Biochemist: This site mixes acidic and basic side chains with small, greasy helix residues. How does a nanobody complement all of that on our target, a pyridoxamine 5'-phosphate oxidase Alr4036 family FMN-binding domain-containing protein from Erythrobacteraceae?

The target: MYEDFGEIRADVTDRLTHAVTDRSVPMHTPVVATADADARVMVLRGVERGGWLLRFHTDARAPKVAAILCDPRIAVLSYDKQAKIQLRMRGRARIERDGARVEEAWAESTNFARRCYLGDAPGQSSPVPTSGLPEAFETSEPADAQLVPARPNFALLMVEVEEIDWFSLAHSGHRRALLTPDEARWIAP

The starting nanobody, numbered sequentially rather than by an antibody scheme: QVQLVESGGGLVQAGGSLRLSCAASRRISNPLLSAWFRQAPGKEREFVAKIEWSNDRTTYGDSVKGRFTISRDNAEYLVYLQMDSLKPEDTAVYYCAAVELVYEGGGIGYNLYWGQGTQVTVSS

Here is the predicted structure of the unmutated complex.
């Protein structure tokens, strides 16, 4: 099936690149784990350098941002049950709050997607069930002017991937490879 | 300028307990998170425990879960680490950290504070 590292690198690049726009694939919503022993599902919003730089969006007020500031080590995990391919990516995260990449990402987002940055800070306690959103925008899209206070809460979570643990769980025989940008090697499943 | 100061470290026999404290030199206005980390000689820094200030949610590293408890005192931004059932593997320098949300120039920024560390030594 996969016989050389060139095929594996191409598989990784293709899966990650496709996942940015294809909501049906598992790499669209990978698990992102921070060094504080915590994890959550996040949406993959961009891929650069053939998969070695990943972009996620985050609320700047989120506790995971504080965790990354304390210790930037990060992992990104996805398993495609149909393909039986697991990607386990490790590297370092950084938070970007301003600059060209951030402005471009904000500009490309819909006003419906931007509305969560008008809401309560993630993780804030509530005595009642809540969406965290302003009531006016639970089902409707804000106008541009109404989103001005949201922008300061928008940040990018960038992941500089340092290694990719590619694992094929195919029934015919498991295979596993460890990749860095410059090297690759087979490892035991 | 906030300085974090750890106290309560020392030498203890295996199976014993210690309570570490982390005091801030002055009030932290908008704390997001406080945490404890540790570093043994020749090893990378390891996460121990965190507490989120907005909801008191706590999380622990696997090696200490069930034995260590993080807590905070609302009055003076004191953060504690109660360490029970200590093992020789817990020997390390323990650091507290805090992240404060700040508002600057129309945006959001952060201050990250680290303490200088306190030694914990667990003898068998």
């Amino acid at each position: 099936m996969y016989e050389d590292f060139g095929e594996i690198r191409a598989d990784v690049t293709d899966r990650l690149t496709h996942a940015v726009t294809d909501r049906s694939v598992p790499m669209h919503t990978p698990v992102v784990a921070t060094a504080d022993a915590d994890a959550r599902v996040m949406v993959l919003r961009g891929v650069e350098r053939g998969g070695w730089l990943l972009r996620f969006h985050t609320d700047a007020r989120a506790p995971k941002v504080a965790a990354i500031l304390c210790d930037p080590r990060i992992a990104v995990l996805s398993y495609d049950k149909q393909a039986k391919i697991q990607l386990r990516m490790r590297g370092r995260a950084r938070i970007e709050r301003d600059g060209a990449r951030v402005e471009e990402a904000w500009a490309e987002s819909t006003n419906f997607a931007r509305r969560c940055y008008l809401g309560d800070a993630p993780g804030q306690s509530s005595p009642v069930p809540t969406s965290g959103l302003p009531e006016a925008f639970e089902t409707s899209e804000p106008a541009d002017a109404q989103l001005v206070p949201a922008r300061p809460n928008f940040a990018l979570l960038m992941v500089e991937v340092e290694e990719i643990d590619w694992f094929s769980l195919a029934h015919s025989g498991h295979r596993r490879a460890l990749l860095t940008p410059d090297e690759a090697r087979w490892i035991a499943p | 300028q906030v300085q974090l100061v750890e106290s309560g470290g020392g030498l203890v026999q295996a199976g014993g307990s210690l309570r570490l404290s982390c005091a801030a030199s002055r009030r932290i206005s908008n704390p997001l998170l406080s945490a404890w980390f540790r570093q043994a000689p020749g090893k990378e820094r390891e996460f121990v425990a965190k507490i989120e200030w907005s909801n008191d949610r706590t999380t622990y590293g696997d090696s200490v879960k069930g034995r260590f408890t993080i807590s905070r005192d609302n009055a003076e931004y004191l953060v504690y680490l109660q360490m029970d059932s200590l093992k020789p593997e817990d020997t390390a320098v323990y650091y507290c950290a805090a992240v404060e949300l700040v508002y600057e120039g129309g945006g959001i920024g952060y201050n990250l504070y680290w303490g200088q560390g306190t030694q914990v030594t667990v003898s068998s």

Structural biologist: We can compare mutants with the best design so far, the reference. All structures and binding changes here are computed, not measured.

Biochemist: Take p.Tyr110Leu with p.Leu112Met, in CDR3. Tyr110 hydrogen-bonds to the target's Ala60 backbone and packs against Ala60, Val65, Leu69 and Arg97; Leu112 touches Cys70. Is affinity enhanced?

Structural biologist: No, predicted affinity is greatly diminished, with no reliable pose. Leucine lacks tyrosine's ring and hydroxyl, but either substitution could be responsible.

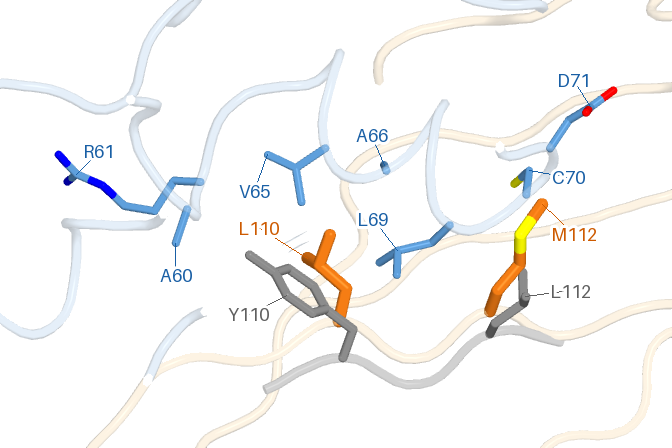
The p.Tyr110Leu and p.Leu112Met substitutions overlaid on the reference pose near Ala60, Leu69 and Cys70, with old side chains gray, new ones orange and target residues blue. Only one of the repeated predictions is pictured each time, with dashes for its possible hydrogen bonds; the text counts only contacts that most of the models share.

Biochemist: CDR3's Leu101 rests against the target's Arg61. With p.Leu101Glu alone, would binding stay the same?

Structural biologist: No, it is expected to fall sharply, and the pose becomes uncertain. Glutamate looks like a partner for arginine, but nonpolar contact with Arg61 may matter more.

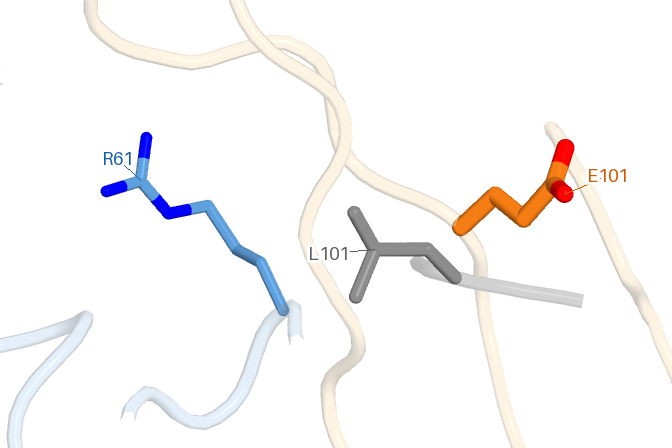
The p.Leu101Glu substitution beside target Arg61.

Biochemist: Back at the Ala60 and Cys70 contacts, is p.Tyr110Arg with p.Leu112Ile an improvement?

Structural biologist: No, a large predicted step backward, without a dependable pose. Arginine would bring charge to a mostly nonpolar patch near the target's Arg97, though isoleucine may contribute.

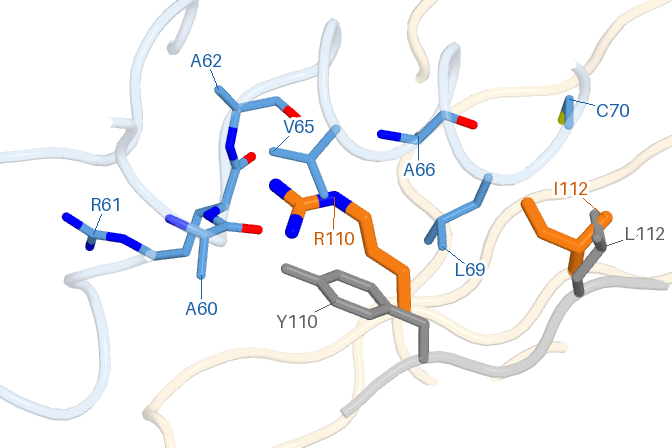
The p.Tyr110Arg and p.Leu112Ile substitutions overlaid near target Ala60, Val65, Leu69 and Cys70.

Biochemist: CDR2's Asn55 hydrogen-bonds to the target's Gly123 backbone. Is p.Asn55Gln worth it, alongside p.Tyr110Val?

Structural biologist: Probably not; predicted binding drops steeply and no placement is convincing. Glutamine may overreach, or valine may leave tyrosine's space unfilled.

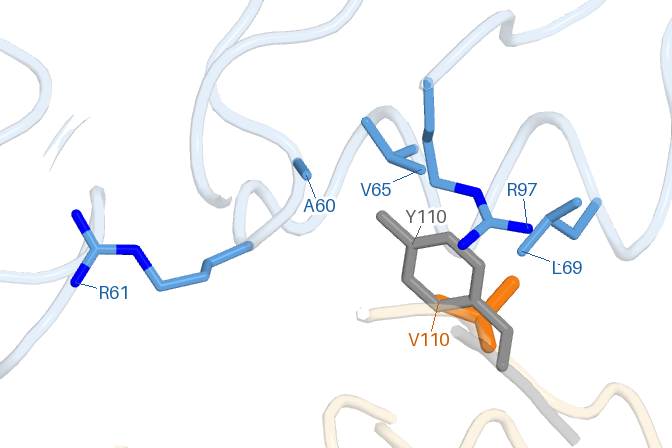
The p.Tyr110Val substitution overlaid near target Ala60, Val65, Leu69 and Arg97.

Biochemist: CDR2's Lys50 forms salt bridges with the target's Asp36 and Asp38, while the binder's Ala97 grazes Cys70. Does p.Lys50Arg with p.Ala97Val gain or lose affinity?

Structural biologist: It loses heavily in the prediction, leaving no trustworthy pose. The charge is preserved, so added bulk at either position is a possible cause.

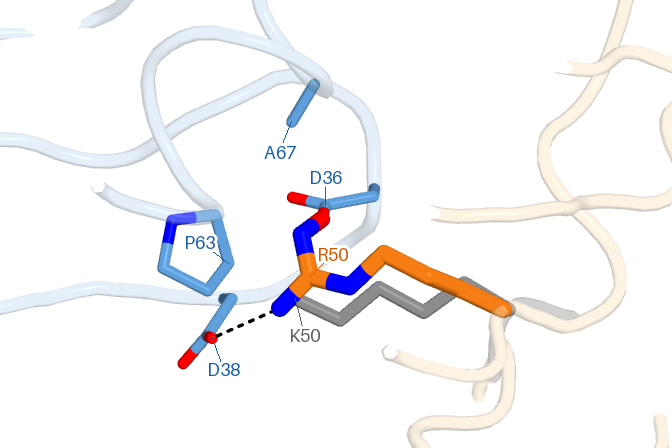
The p.Lys50Arg substitution beside target Asp36 and Asp38.

Biochemist: Does p.Leu112Met by itself, at the Cys70 contact, enhance affinity?

Structural biologist: No, computed affinity is much diminished and the pose is unresolved. Leucine's branched shape may fit better. This substitution alone could account for the first mutant's loss.

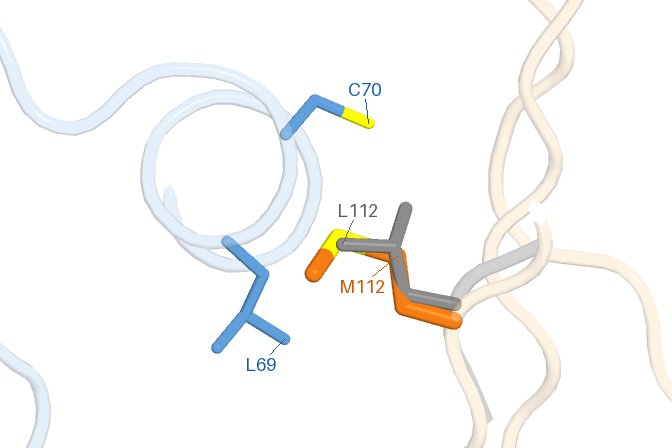
The p.Leu112Met substitution near target Leu69 and Cys70.

Biochemist: CDR1's Leu33 sits against the target's Ala66. Would binding be unchanged with p.Leu33Phe plus p.Leu112Lys?

Structural biologist: No, a large decrease is predicted, with no settled pose. Phenylalanine might crowd the helix, or lysine might put charge where nonpolar contact is preferred.

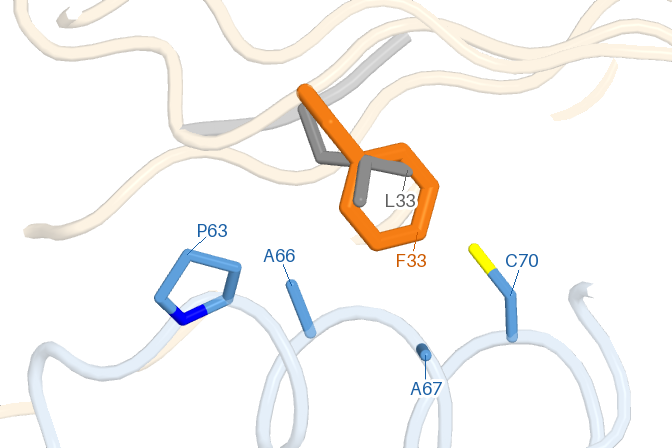
The p.Leu33Phe substitution near target Pro63, Ala66 and Cys70.

Biochemist: CDR2's Thr59 touches the target's Ala37. Is p.Thr59Trp an improvement when paired with p.Leu101Ser, at the Arg61 contact?

Structural biologist: No, a major setback in the model, which cannot place it reliably. Tryptophan may be too large, and serine, like glutamate, gives up leucine's nonpolar surface.

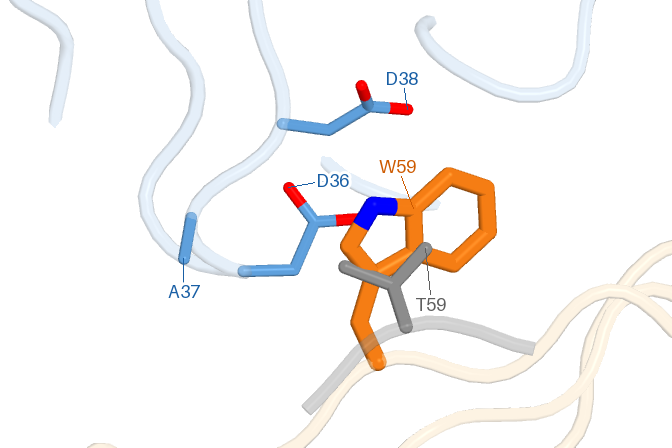
The p.Thr59Trp substitution near target Asp36, Ala37 and Asp38.

Biochemist: What about p.Thr59His with p.Tyr110Asp, changing the Ala37 and Ala60 contacts? Worth it?

Structural biologist: Probably not; binding is expected to fall far, and the pose is doubtful. Burying aspartate near the target's Val65 and Leu69 could be costly, but histidine's role cannot be separated.

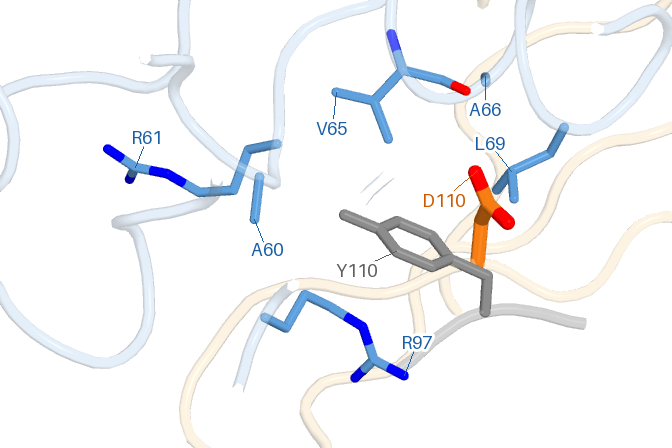
The p.Tyr110Asp substitution overlaid near target Ala60, Val65, Leu69 and Arg97.

Biochemist: CDR3's Gly109 only brushes the target's Arg97. Does p.Gly109Asp gain or lose affinity?

Structural biologist: It gains predicted affinity and becomes the reference. Asp109 forms a salt bridge with that arginine, probably helping without displacing an established contact.

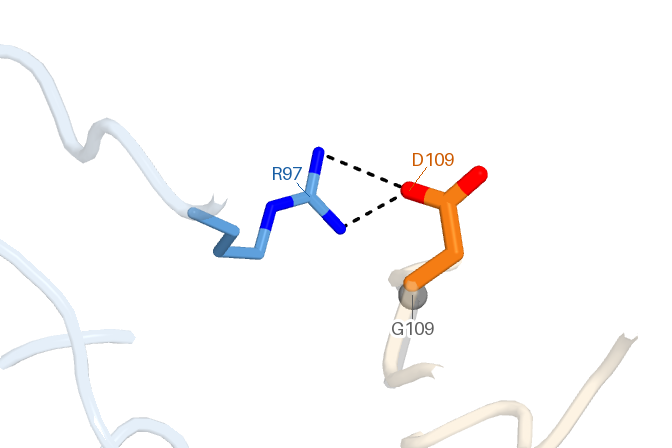
The p.Gly109Asp substitution beside target Arg97.

Biochemist: Now p.Asp109Glu at that bridge, with p.Asn55Leu at the Gly123 hydrogen bond. Enhanced affinity?

Structural biologist: No, sharply diminished in the prediction, with no credible pose. Leucine's side chain cannot hydrogen-bond, and glutamate's extra length might misplace the charge.

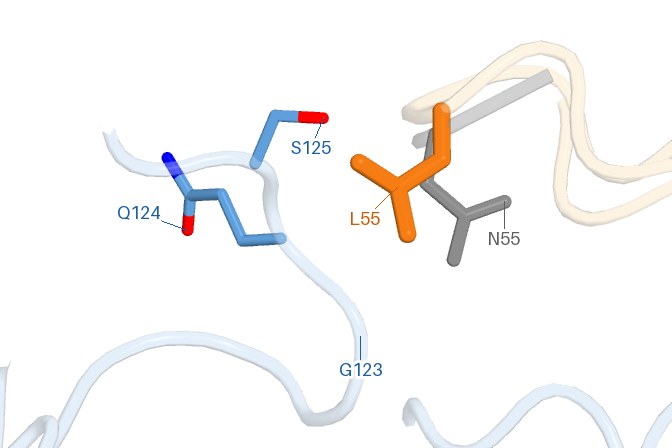
The p.Asn55Leu substitution overlaid near target Gly123, Gln124 and Ser125.

Biochemist: Suppose p.Ala97Val, which has only faint contact with Cys70 to replace, joins p.Asp109Tyr at the salt bridge. Would binding hold steady?

Structural biologist: No, it is predicted to decrease greatly. Val97 now packs against Cys70, while Tyr109 hardly reaches the target's Arg97. Losing the bridge may hurt, but valine appears in both this loss and an earlier one.

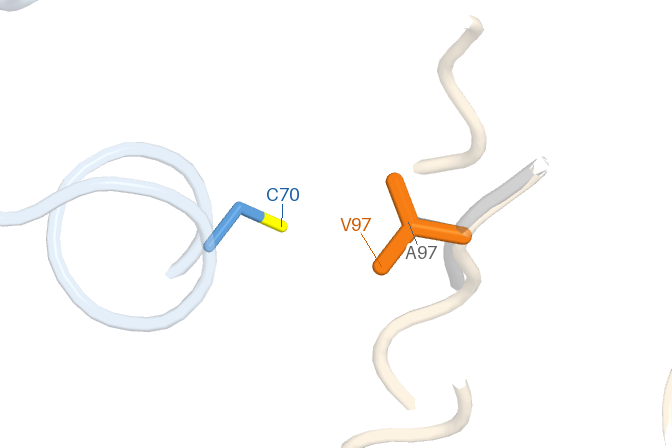
The p.Ala97Val substitution beside target Cys70.

Biochemist: In this reference, CDR2's Ser54 hydrogen-bonds to the target's Gly123 backbone and, through its own backbone, to Ser125. CDR3's Tyr103 skims Arg61. Is p.Ser54Gln with p.Tyr103Arg an improvement?

Structural biologist: Yes, a predicted improvement, and our new reference. Gln54 keeps only the Ser125 bond, and Arg103 has no steady partner. The binder's Arg45 loses its hydrogen bond to Cys70, but also an unfavorable approach to Arg73. These contacts don't clearly explain the gain.

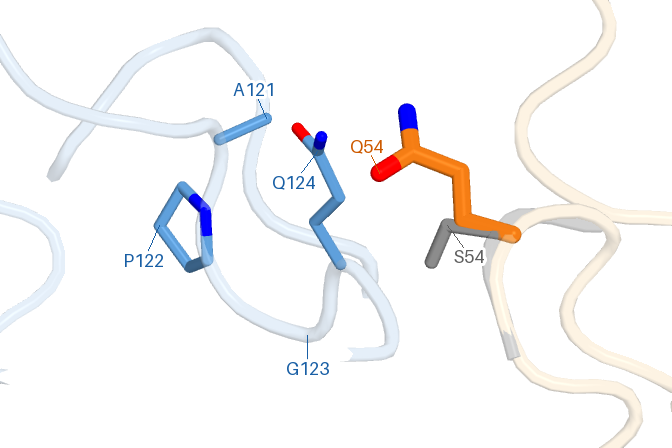
The p.Ser54Gln substitution near target Pro122, Gly123 and Gln124.

Biochemist: CDR3's Gly107 lightly touches the target's Pro152, and Asp109 still pairs with Arg97. Is p.Gly107Arg with p.Asp109Gly worth it?

Structural biologist: Probably, yes. A gain is predicted, so this becomes the reference. Arg107 finds no consistent contact and Gly109 just grazes Arg97, leaving the gain unexplained. The salt bridge is apparently dispensable here.

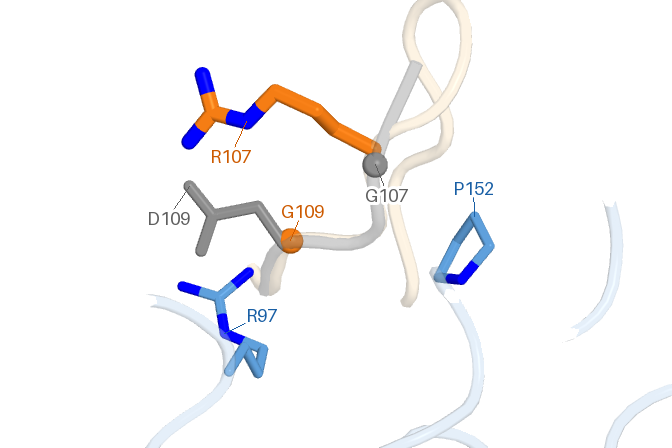
The p.Gly107Arg and p.Asp109Gly substitutions near target Pro152 and Arg97.

Biochemist: Leu33 still leans on the target's Ala66, while Leu112 now has only slight contact with Leu69 and Cys70. Does p.Leu33Ala with p.Leu112Ile gain or lose?

Structural biologist: It loses a great deal of predicted affinity. Ile112 packs against Leu69 and the binder's Leu32 picks up Ala62 and Pro63, but Ala33 scarcely reaches Ala66. Lost packing there is plausible, although every mutant altering Leu112 also fares badly.

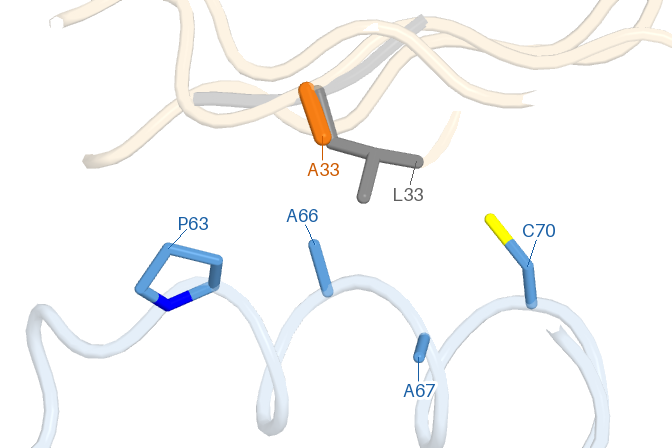
The p.Leu33Ala substitution near target Pro63, Ala66 and Cys70.

Biochemist: Which design is best overall?

Structural biologist: The one carrying p.Ser54Gln, p.Tyr103Arg and p.Gly107Arg, with glycine restored at 109. Its interface is confidently modelled, and its predicted binding is far better than the start's.

Its sequence: QVQLVESGGGLVQAGGSLRLSCAASRRISNPLLSAWFRQAPGKEREFVAKIEWQNDRTTYGDSVKGRFTISRDNAEYLVYLQMDSLKPEDTAVYYCAAVELVREGGRIGYNLYWGQGTQVTVSS

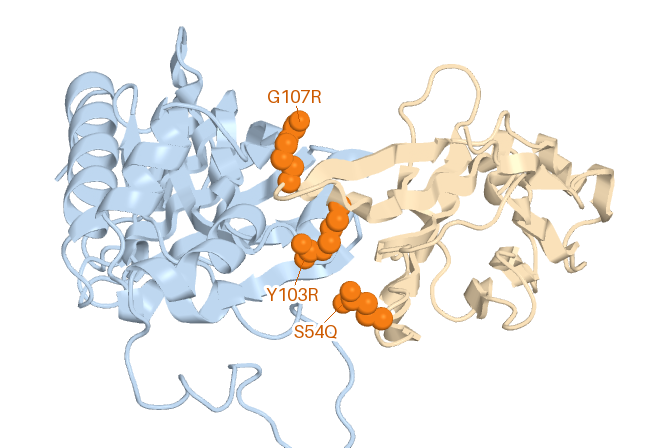
The final complex, with the target pale blue, the binder pale orange and side chains differing from the start as orange spheres.

Biochemist: So what does this target want?

Structural biologist: The predictions favor nonpolar binder residues along the target's helix: Leu32, Leu33 and Val99 on Ala66, and framework Phe37 and Trp114 on Cys70. Leu101 and Ile108 cover Arg61, while Tyr110 supplies a ring and a hydrogen bond at Ala60.

Around these, they favor positive Lys50 and Arg57 at the target's aspartates, negative Glu44 at Arg73, and Asn55 bonding to Gly123. Aspartate at 109 can help but is optional, and the gains involving 54, 103 and 107 cannot be assigned to single residues.

They argue against glutamate at 101 and methionine at 112, each harmful alone. Replacing Leu33, Lys50, Asn55, Thr59, Ala97 or Tyr110 also looks risky, though that evidence comes only from paired substitutions.